Q: The target is the bacterial chemotaxis protein CheW: MESKNKDPEQEGAVSEPMLQVVSFELGKEVFAVDILRVQEIIRMMEITEVPNAPEFVEGVISLRGKVIPVVDLRKRFHIPVKEHNPQERIIVVKISDKPLGVIVDSVLEVLRFLKDEIEPTPAVFNHMDSQCFAGVAKAKDRLLIILDETKILSDSEQRRL

The starting antibody Fv, numbered sequentially along each chain, is: VH: EVQLVESGGGLIQPGGSLRLSCAASGLKISSNSMSWVRQAPGKGLEWVSVLQSSGETNYAGSVKGRFTISRDNSKNTLYLQMNSLRAEDTAVYYCARILNFYKMDVWGQGTTVTVSS VL: DIQMTQSPSSLSASVGDRVTITCRASQSKSGIYNWYQQKPGKAPKLLIYAIDRLGSGVPSRFSGSGSGTDFTLTISSLQPEDFATYYCQQSDLDGTFTFGPGTKVDIK

Co-folded model of the target and the binder:
């Protein structure tokens, strides 16, 4: 029945690797992050500012005794911040076993893509520091920018936090 | 080893109140999202409530307004306060840890609540 | 609220058989879909999460697949220890959870 000739990492995973993502809005754009990296999605809470942090680092929050840095992705990607947005959420992602909160304008839905549905990031997004973009995908009639969450902070920025 | 142990079940009359406890070892309740799930005799699993690590709570419609999920971090214990109990609340109650937002990867062995005259 | 159904509600199969259990969501939903195994008198155990990922320590004979409203748990070669009831479960991004009614698998 099962063959010892199979490579479990190449064949024993999903038959066709499927990327599952949480989609969210930053301004007029739709972004997404791998759902397996998402720990939870929470409402906005009081953020304690950190002196001398980069502008896009809003500060820290306390989640159950852990101090978690919070980044504003609108500022990280040079997108205007809306006033009085009750749909704002913090998505808590895990990067190398460390949690990071990211502020978004709204959380939309879970979407699923085959690997070959992911295309290279179009040049139009280069102004937005597109090195953290893993690619783009199309859902319904909208383009989604897929983030590589490991690149939201540089190695030096992550060490400072 | 991670372990969850429920207690506080018993026989109670309709309209009564009962508080269930879930003691944890090998994990900190304060650092995890936790859930209550119940199973009526001979029936399937039914989600009851969640307490996320952020402190946010949600409830199934069938228990909203009657049940309250909470915790005591100093005792490393999750609670389910059940008020205005009804016969349909009769079930085995499990507590479970939610890992990575979505999956209940650790379960207790359950405590039985029987609501009858 | 999303409603989940499962088919079949029960089945009997022999050791070595390929078993397929289907879970259907009432809407094409964008949540996360998981599978749990529950043996008589025991607490549930996570088998599959996020449609097609194996839980920790779960044998490779278990697999998950699906899209849209239909999701499938497959046991490629049924073993005696697989006698159990299997539940699918949906979770949404707002932190609510819905279980299917379960599928009982009896070993012939």
């Amino acid at each position: 029945m099962e063959s010892k000739n199979k490579d479990p990492e190449q064949e024993g995973a999903v038959s066709e690797p499927m990327l599952q993502v949480v989609s969210f809005e930053l301004g007029k754009e739709v972004f997404a992050v791998d759902i397996l990296r998402v720990q939870e999605i929470i409402r906005m809470m009081e953020i304690t500012e950190v002196p001398n942090a980069p502008e896009f680092v809003e500060g820290v929050i306390s989640l159950r005794g852990k101090v978690i840095p919070v980044v504003d992705l609108r500022k990280r990607f040079h997108i205007p911040v809306k006033e009085h947005n009750p749909q704002e959420r913090i998505i808590v992602v895990k990067i190398s076993d460390k949690p990071l909160g990211v502020i978004v304008d709204s959380v939309l839905e879970v979407l699923r893509f085959l690997k070959d549905e992911i295309e290279p990031t179009p040049a139009v997004f280069n102004h937005m520091d597109s090195q953290c973009f893993a690619g783009v995908a199309k859902a319904k009639d909208r383009l989604l920018i897929i983030l590589d969450e490991t690149k939201i902070l540089s190695d030096s920025e992550q060490r400072r936090l | 080893e991670v372990q969850l142990v429920e207690s506080g079940g018993g026989l109670i009359q309709p309209g009564g109140s009962l508080r269930l406890s879930c003691a944890a070892s090998g994990l900190k309740i304060s650092s995890n999202s936790m859930s209550w799930v119940r199973q009526a005799p001979g029936k399937g699993l039914e989600w009851v409530s969640v307490l996320q690590s952020s402190g946010e709570t949600n409830y199934a419609g069938s228990v909203k307004g009657r049940f309250t999920i909470s915790r005591d971090n100093s005792k490393n214990t999750l609670y389910l306060q059940m008020n205005s109990l009804r016969a349909e609340d009769t079930a085995v109650y499990y507590c479970a840890r939610i890992l990575n937002f979505y999956k209940m990867d650790v379960w207790g062995q359950g405590t039985t609540v029987t609501v009858s005259s | 609220d999303i409603q989940m159904t499962q088919s079949p509600s029960s089945l009997s199969a022999s050791v070595g058989d390929r078993v397929t259990i289907t879970c259907r969501a009432s809407q094409s939903k964008s949540g996360i879909y998981n599978w749990y195994q529950q043996k008589p008198g025991k607490a549930p155990k996570l088998l599959i999460y996020a449609i097609d990922r194996l839980g920790s320590g779960v044998p490779s004979r278990f697999s998950g697949s699906g899209s849209g409203t239909d999701f499938t748990l497959t046991i490629s070669s049924l073993q005696p220890e697989d006698f159990a009831t299997y539940y699918c479960q949906q979770s949404d991004l707002d932190g609510t959870f819905t279980f299917g009614p379960g599928t009982k698998v009896d070993i012939k």

A: All structures and binding effects discussed here are predicted by computation rather than measured.

Q: With the starting design as the template, what does L:arginine 53 to tyrosine do in the light chain?

A: Predicted affinity falls. In CDR-L2, L:Arg53 rests against CheW's Leu36. Tyrosine keeps that contact, though the binder shifts, so the contact alone does not explain the loss.

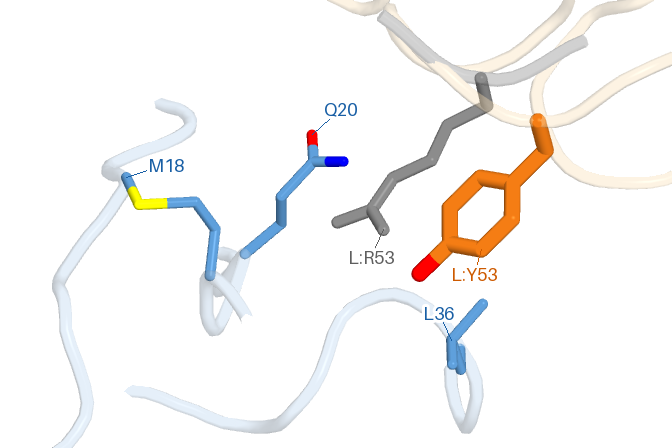
L:arginine 53 to tyrosine, with the old side chain in gray, the new one in orange, and target residues Met18, Gln20 and Leu36 in blue. The close-ups each come from a single predicted structure, whose polar contacts are dashed; the text counts only contacts that most of the models share.

Q: And in the heavy chain, H:serine 31 to asparagine?

A: Predicted affinity is essentially unchanged, so the template stays. This CDR-H1 serine only grazes CheW's Arg64, whereas asparagine lies against it and hydrogen-bonds to the backbone of neighboring Gly65. The added contacts bring no evident benefit.

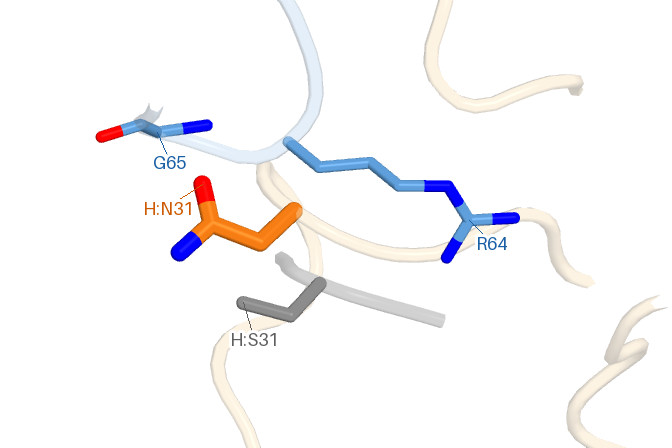
H:serine 31 to asparagine, beside target Arg64 and Gly65.

Q: What about combining H:serine 30 to tryptophan, H:serine 33 to asparagine and L:alanine 50 to asparagine?

A: This is predicted to destabilize the complex severely. Neither CDR-H1 serine has a lasting target contact, while the backbone of L:Ala50 in CDR-L2 hydrogen-bonds to CheW's Gln20. The mutant cannot be placed reliably on the target, and no single mutation can be blamed.

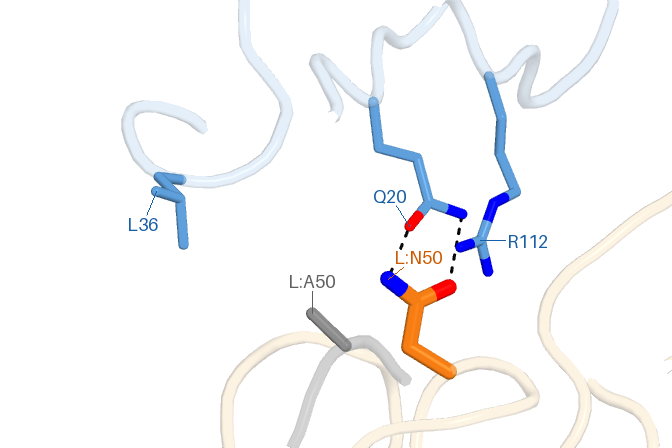
L:alanine 50 to asparagine, with target Gln20, Leu36 and Arg112.

Q: How do H:asparagine 100 to aspartate, L:isoleucine 51 to methionine and L:arginine 53 to tyrosine fare together?

A: Predicted affinity falls sharply. In the template, H:Asn100 of CDR-H3 brushes CheW's Val38 and Gln39, while L:Ile51 and L:Arg53 of CDR-L2 meet its Arg112 and Leu36, respectively. The mutant has no dependable pose. The tyrosine is unfavorable alone, but the share of the other two mutations is unknown.

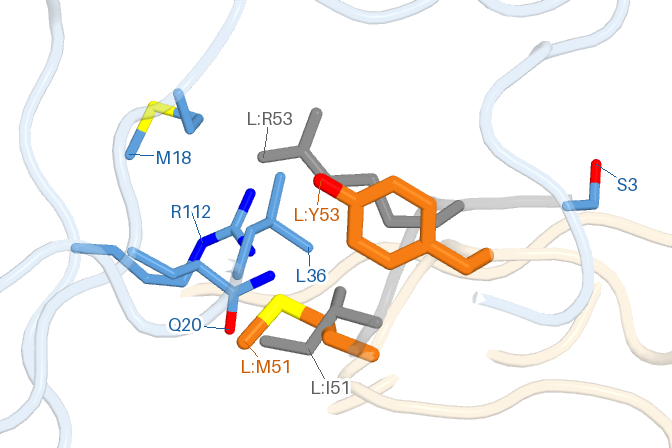
L:arginine 53 to tyrosine and L:isoleucine 51 to methionine, near target Met18, Gln20, Leu36 and Arg112.

Q: What happens with H:tyrosine 102 to arginine?

A: It is predicted to weaken binding greatly. H:Tyr102 in CDR-H3 makes no consistent target contact, and the mutant's placement is uncertain, so contacts offer no explanation. The ring may support the loop's shape, or a positive charge may be poorly tolerated here.

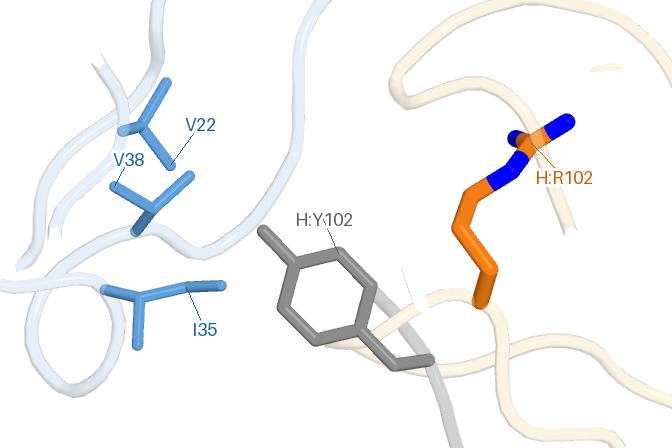
H:tyrosine 102 to arginine, with target Val22, Ile35 and Val38.

Q: And L:arginine 53 to valine?

A: Predicted affinity falls steeply. The binder shifts, and the short, branched valine hardly reaches CheW's Leu36, against which arginine rests. Since tyrosine keeps that contact and costs less, reach probably matters here, although it is not enough by itself.

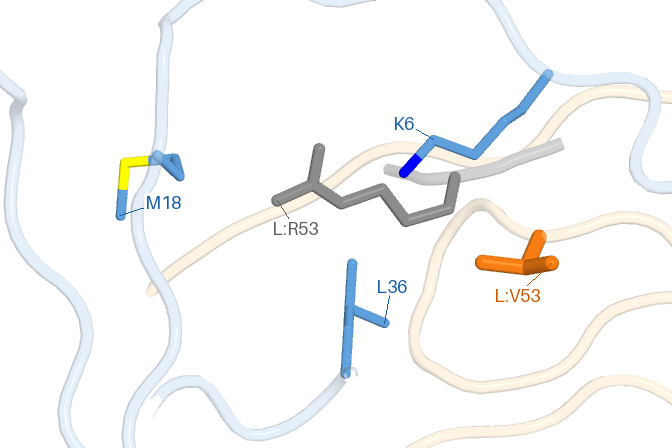
L:arginine 53 to valine, with target Lys6, Met18 and Leu36.

Q: What comes of H:serine 53 to aspartate, H:asparagine 100 to glutamate and L:glycine 31 to arginine?

A: Together they are predicted to destabilize the complex greatly. H:Ser53 in CDR-H2 hydrogen-bonds to CheW's Glu40, the backbone of L:Gly31 in CDR-L1 bonds to its Arg112, and H:Asn100 only skims the surface. No trustworthy pose emerges for the mutant. Aspartate might repel target Glu40, but that effect cannot be separated from the others.

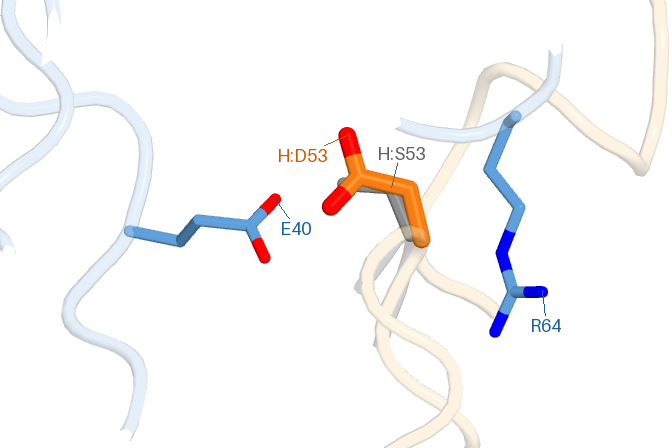
H:serine 53 to aspartate, with the mutant laid onto the template's pose beside target Glu40 and Arg64.

Q: How does H:glutamate 56 to tyrosine compare with the template?

A: Predicted affinity falls a long way. In CDR-H2, H:Glu56 lies against CheW's Arg43 and forms a salt bridge with it. Tyrosine still touches that arginine and hydrogen-bonds to it, but carries no charge. The binder moves and L:Asp94 picks up a salt bridge to the same arginine, which suggests that the charge pair is best supplied from its original position.

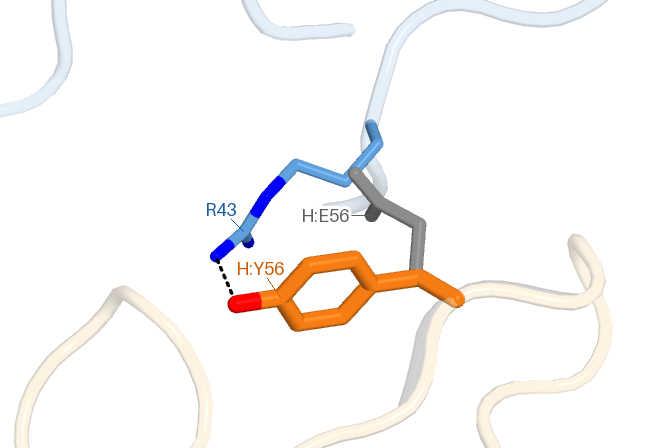
H:glutamate 56 to tyrosine at target Arg43, with the old binder laid onto the new pose.

Q: What about L:aspartate 52 to glutamine?

A: The mutation is predicted to weaken binding substantially. This CDR-L2 aspartate makes only glancing contact with CheW's Gln20, and the mutant's pose is unresolved. So light a contact does not account for the loss; a role in loop shape or charge balance is possible.

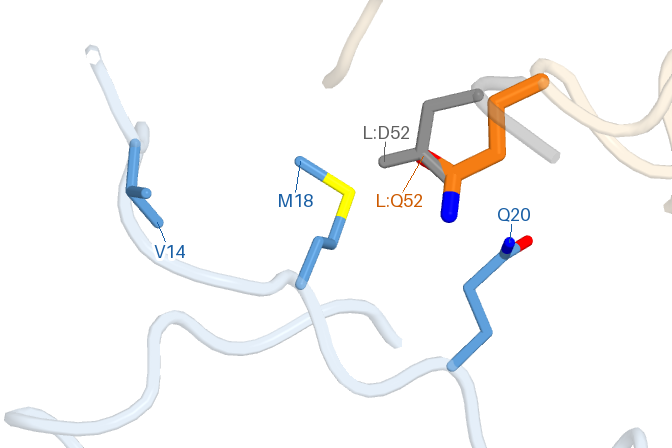
L:aspartate 52 to glutamine, near target Val14, Met18 and Gln20.

Q: And H:phenylalanine 101 to isoleucine?

A: Predicted affinity rises sharply, and this mutant becomes the template. Phenylalanine at this CDR-H3 position has no persistent target contact, whereas isoleucine nestles against CheW's Ile35, Val38 and Glu40. As the binder shifts, L:Ile32 gains target Val110 and L:Leu93 loses target Ile41. A compact, branched side chain seems to fit this largely nonpolar patch better than a broad ring.

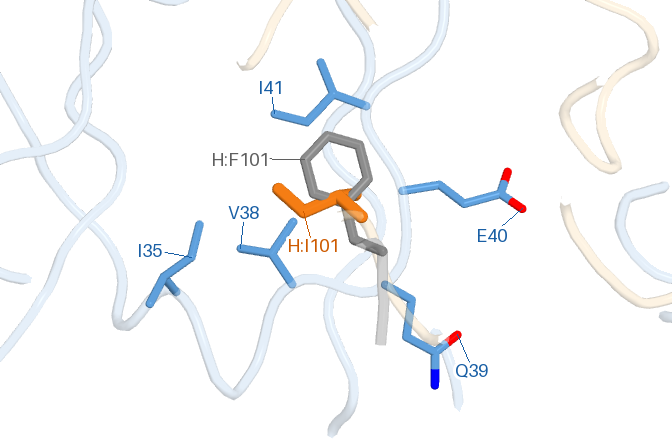
H:phenylalanine 101 to isoleucine, among target Ile35, Val38, Gln39, Glu40 and Ile41.

Q: On that template, what does L:isoleucine 32 to tyrosine do?

A: It is predicted to destabilize the complex strongly. L:Ile32 in CDR-L1 touches CheW's Ile35 and Val110, and tyrosine keeps only the former. In the altered pose, H:Ile101 loses target Val38 and L:Gly31 loses its bond to target Arg112, which pairs with L:Asp52 and the backbone of L:Gly66 instead. The larger ring probably pushes the neighboring contacts out of place.

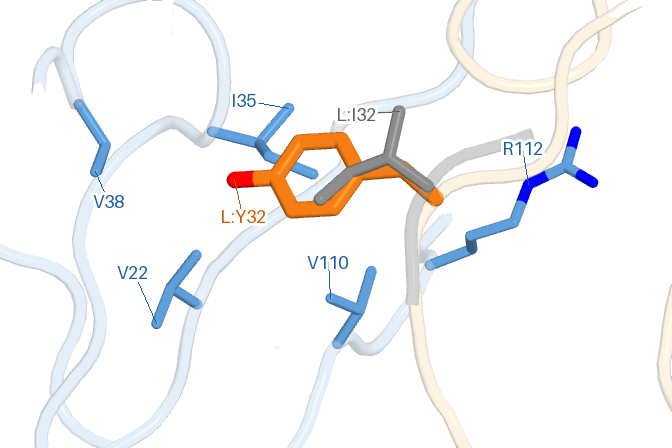
L:isoleucine 32 to tyrosine, with target Val22, Ile35, Val38, Val110 and Arg112.

Q: What about H:serine 54 to alanine, L:lysine 29 to arginine and L:leucine 93 to methionine?

A: Predicted affinity falls. H:Ala54 preserves the CDR-H2 contact with CheW's Ile42, and neither L:Lys29 nor L:Arg29 in CDR-L1 engages the target steadily. In CDR-L3, L:Leu93 covers target Val22, Val107, Glu109 and Val110; methionine gives up Val107 and Glu109 and gains Ile41. The binder shifts, and L:Ile32 loses target Val110. Leucine may suit these strands better, though its replacement is not isolated.

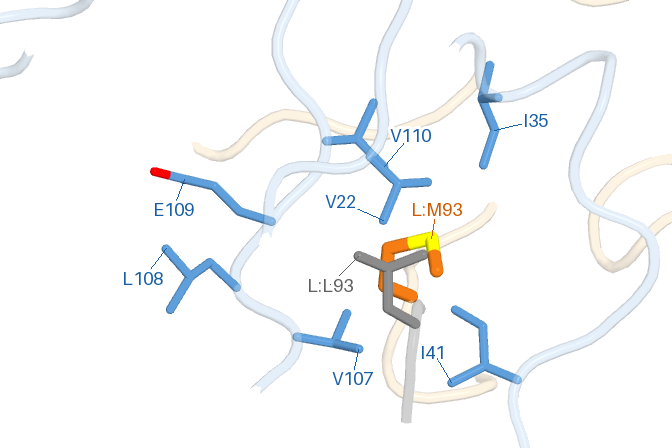
L:leucine 93 to methionine, facing target Val22, Ile41, Val107, Glu109 and Val110.

Q: And L:glycine 31 to aspartate, L:aspartate 52 to alanine and L:leucine 93 to isoleucine?

A: This set is predicted to weaken binding greatly. L:Asp31 trades glycine's bond for hydrogen bonds to CheW's Gln20 and the backbone of its Arg112, and leans on its Val110. L:Ile93 exchanges target Val110 for Ile41, while L:Ala52 remains peripheral. The repositioned binder also meets CheW's N-terminal stretch, with H:Lys103 forming a salt bridge to Glu11 and L:Tyr49 touching Glu11 and Gly12. These gains apparently fail to compensate for the rearrangement.

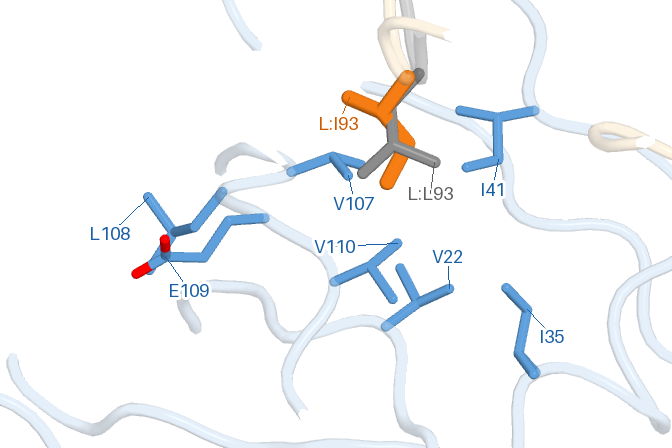
L:leucine 93 to isoleucine, facing target Val22, Ile41, Val107, Glu109 and Val110.

Q: What follows from H:serine 53 to aspartate, L:serine 30 to lysine and L:arginine 53 to lysine?

A: Predicted affinity falls. H:Asp53 gains a salt bridge and a backbone hydrogen bond with CheW's Arg64, but puts a negative charge beside its Glu40, serine's former partner. H:Ser54 now bonds to that glutamate. L:Lys30 in CDR-L1 and L:Lys53 settle against target Glu109 and Leu36, respectively, replacing faint contacts in this template. Repulsion may outweigh the gains, but the lysines could also contribute.

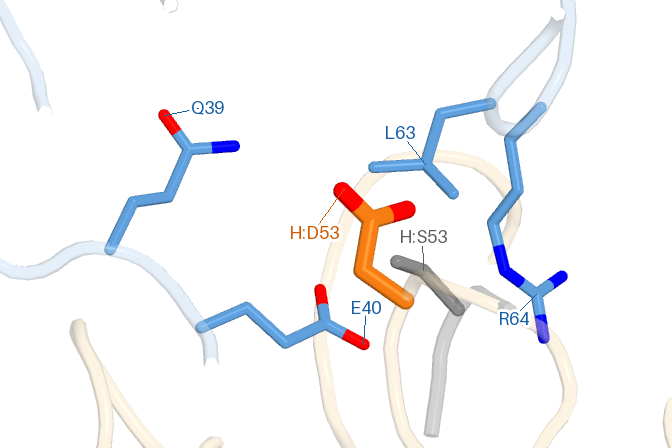
H:serine 53 to aspartate, with target Gln39, Glu40, Leu63 and Arg64.

Q: How about L:alanine 50 to proline?

A: It is predicted to destabilize the complex. Proline retains the backbone hydrogen bond to CheW's Gln20 and adds packing against its Gln20 and Leu36, while H:Ser53 gains a backbone bond to target Glu40. The contacts leave the loss unexplained; perhaps the rigid ring strains CDR-L2.

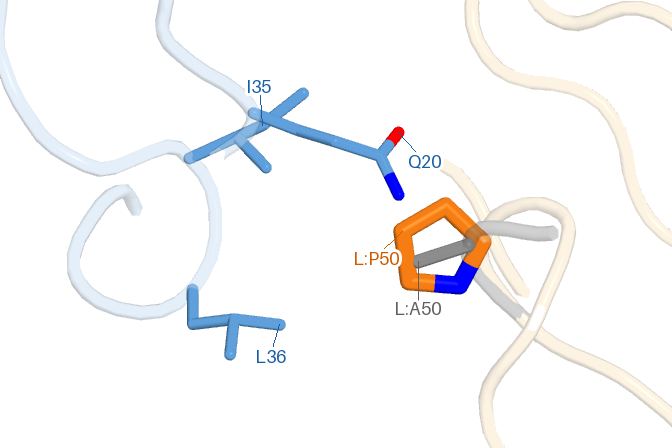
L:alanine 50 to proline, beside target Gln20, Ile35 and Leu36.

Q: What do H:serine 53 to lysine, H:glutamate 56 to isoleucine and H:asparagine 100 to leucine give?

A: Predicted affinity falls drastically. In the template, H:Ser53 bonds to CheW's Glu40, H:Glu56 holds its Arg43 by both side chain and backbone, and H:Asn100 lightly touches its Leu36, Val38 and Gln39. The mutant yields no reliable arrangement. Removing the glutamate's charge is a plausible contributor, as with tyrosine there.

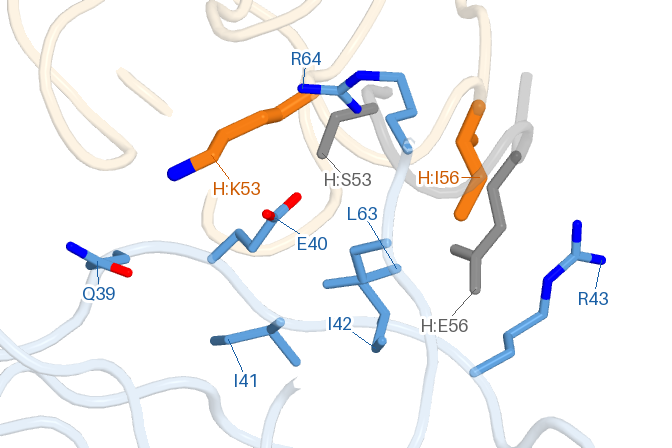
H:serine 53 to lysine and H:glutamate 56 to isoleucine, near target Glu40, Ile42, Arg43 and Arg64.

Q: And H:serine 31 to asparagine, H:asparagine 100 to aspartate and L:isoleucine 51 to valine?

A: The combination is predicted to strengthen binding and becomes the template. Where asparagine only skims the target, H:Asp100 sits against CheW's Gln39 and forms a salt bridge with its Lys94. H:Asn31 replaces serine's hydrogen bonds to target Arg64 in the preceding template with packing there and a bond to the Gly65 backbone. The smaller L:Val51 keeps target Gln20 but releases Arg112.

Elsewhere, H:Ile101 gains a backbone-to-backbone bond with target Gln39 and L:Leu93 regains target Ile41, while H:Tyr102 and L:Ile32 lose target Ile35 and Val110, respectively. The new charge pair is a plausible reason for the gain, but it is not isolated, and the same aspartate appears in an earlier, strongly unfavorable combination.

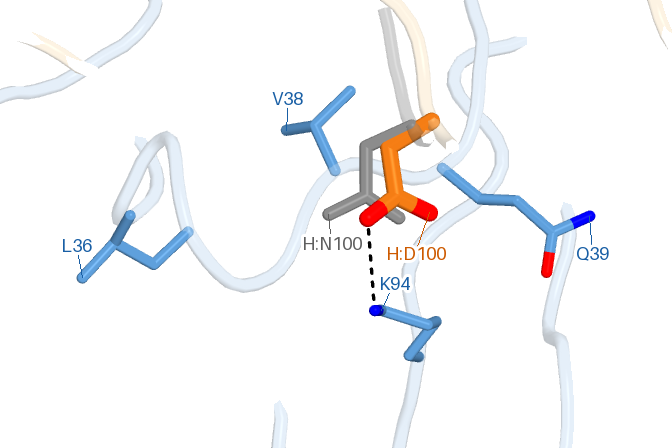
H:asparagine 100 to aspartate, with target Leu36, Val38, Gln39 and Lys94.

Q: Which design is best overall?

A: This latest template, whose predicted affinity is far above that of the start and whose interface is modelled with confidence. It carries H:serine 31 to asparagine, H:asparagine 100 to aspartate, H:phenylalanine 101 to isoleucine and L:isoleucine 51 to valine.

Its sequence is: VH: EVQLVESGGGLIQPGGSLRLSCAASGLKISNNSMSWVRQAPGKGLEWVSVLQSSGETNYAGSVKGRFTISRDNSKNTLYLQMNSLRAEDTAVYYCARILDIYKMDVWGQGTTVTVSS VL: DIQMTQSPSSLSASVGDRVTITCRASQSKSGIYNWYQQKPGKAPKLLIYAVDRLGSGVPSRFSGSGSGTDFTLTISSLQPEDFATYYCQQSDLDGTFTFGPGTKVDIK

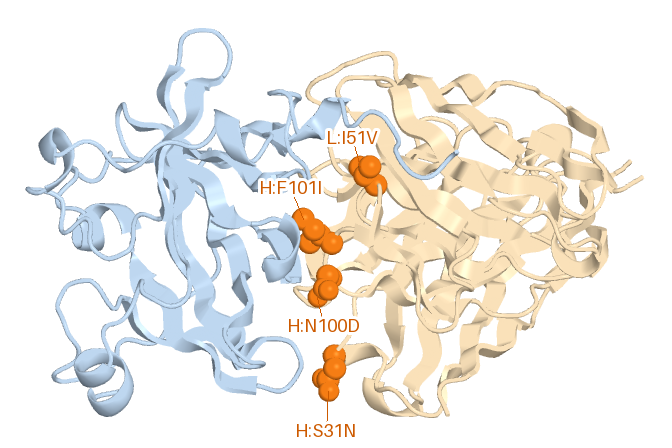
The whole final complex, with CheW in pale blue, the binder in pale orange and side chains that differ from the start as orange spheres.

Q: What does CheW want from a binder, then?

A: The predictions favor branched nonpolar side chains at the center: H:Ile101 against CheW's Val38, Glu40 and Ile41, L:Ile32 against its helical Ile35, and probably L:Leu93 across the strands bearing Val22, Ile41 and Val110.

Around these, they favor matched polar partners: an acid at H:56 for target Arg43 and, on evidence from combined mutations, an acid at H:100 for target Lys94 and a small hydrogen-bonding residue at H:53 for target Glu40. Small L:Gly31 and L:Ala50 offer backbone bonds to target Arg112 and Gln20, and the long L:Arg53 reaches target Leu36.

They disfavor the aromatic rings seen at H:101 and L:32, loss of the charge at H:56, valine or tyrosine at L:53, and proline at L:50. They also argue for keeping H:Tyr102 and L:Asp52 despite their sparse contacts, and against judging a mutant simply by the contacts it adds.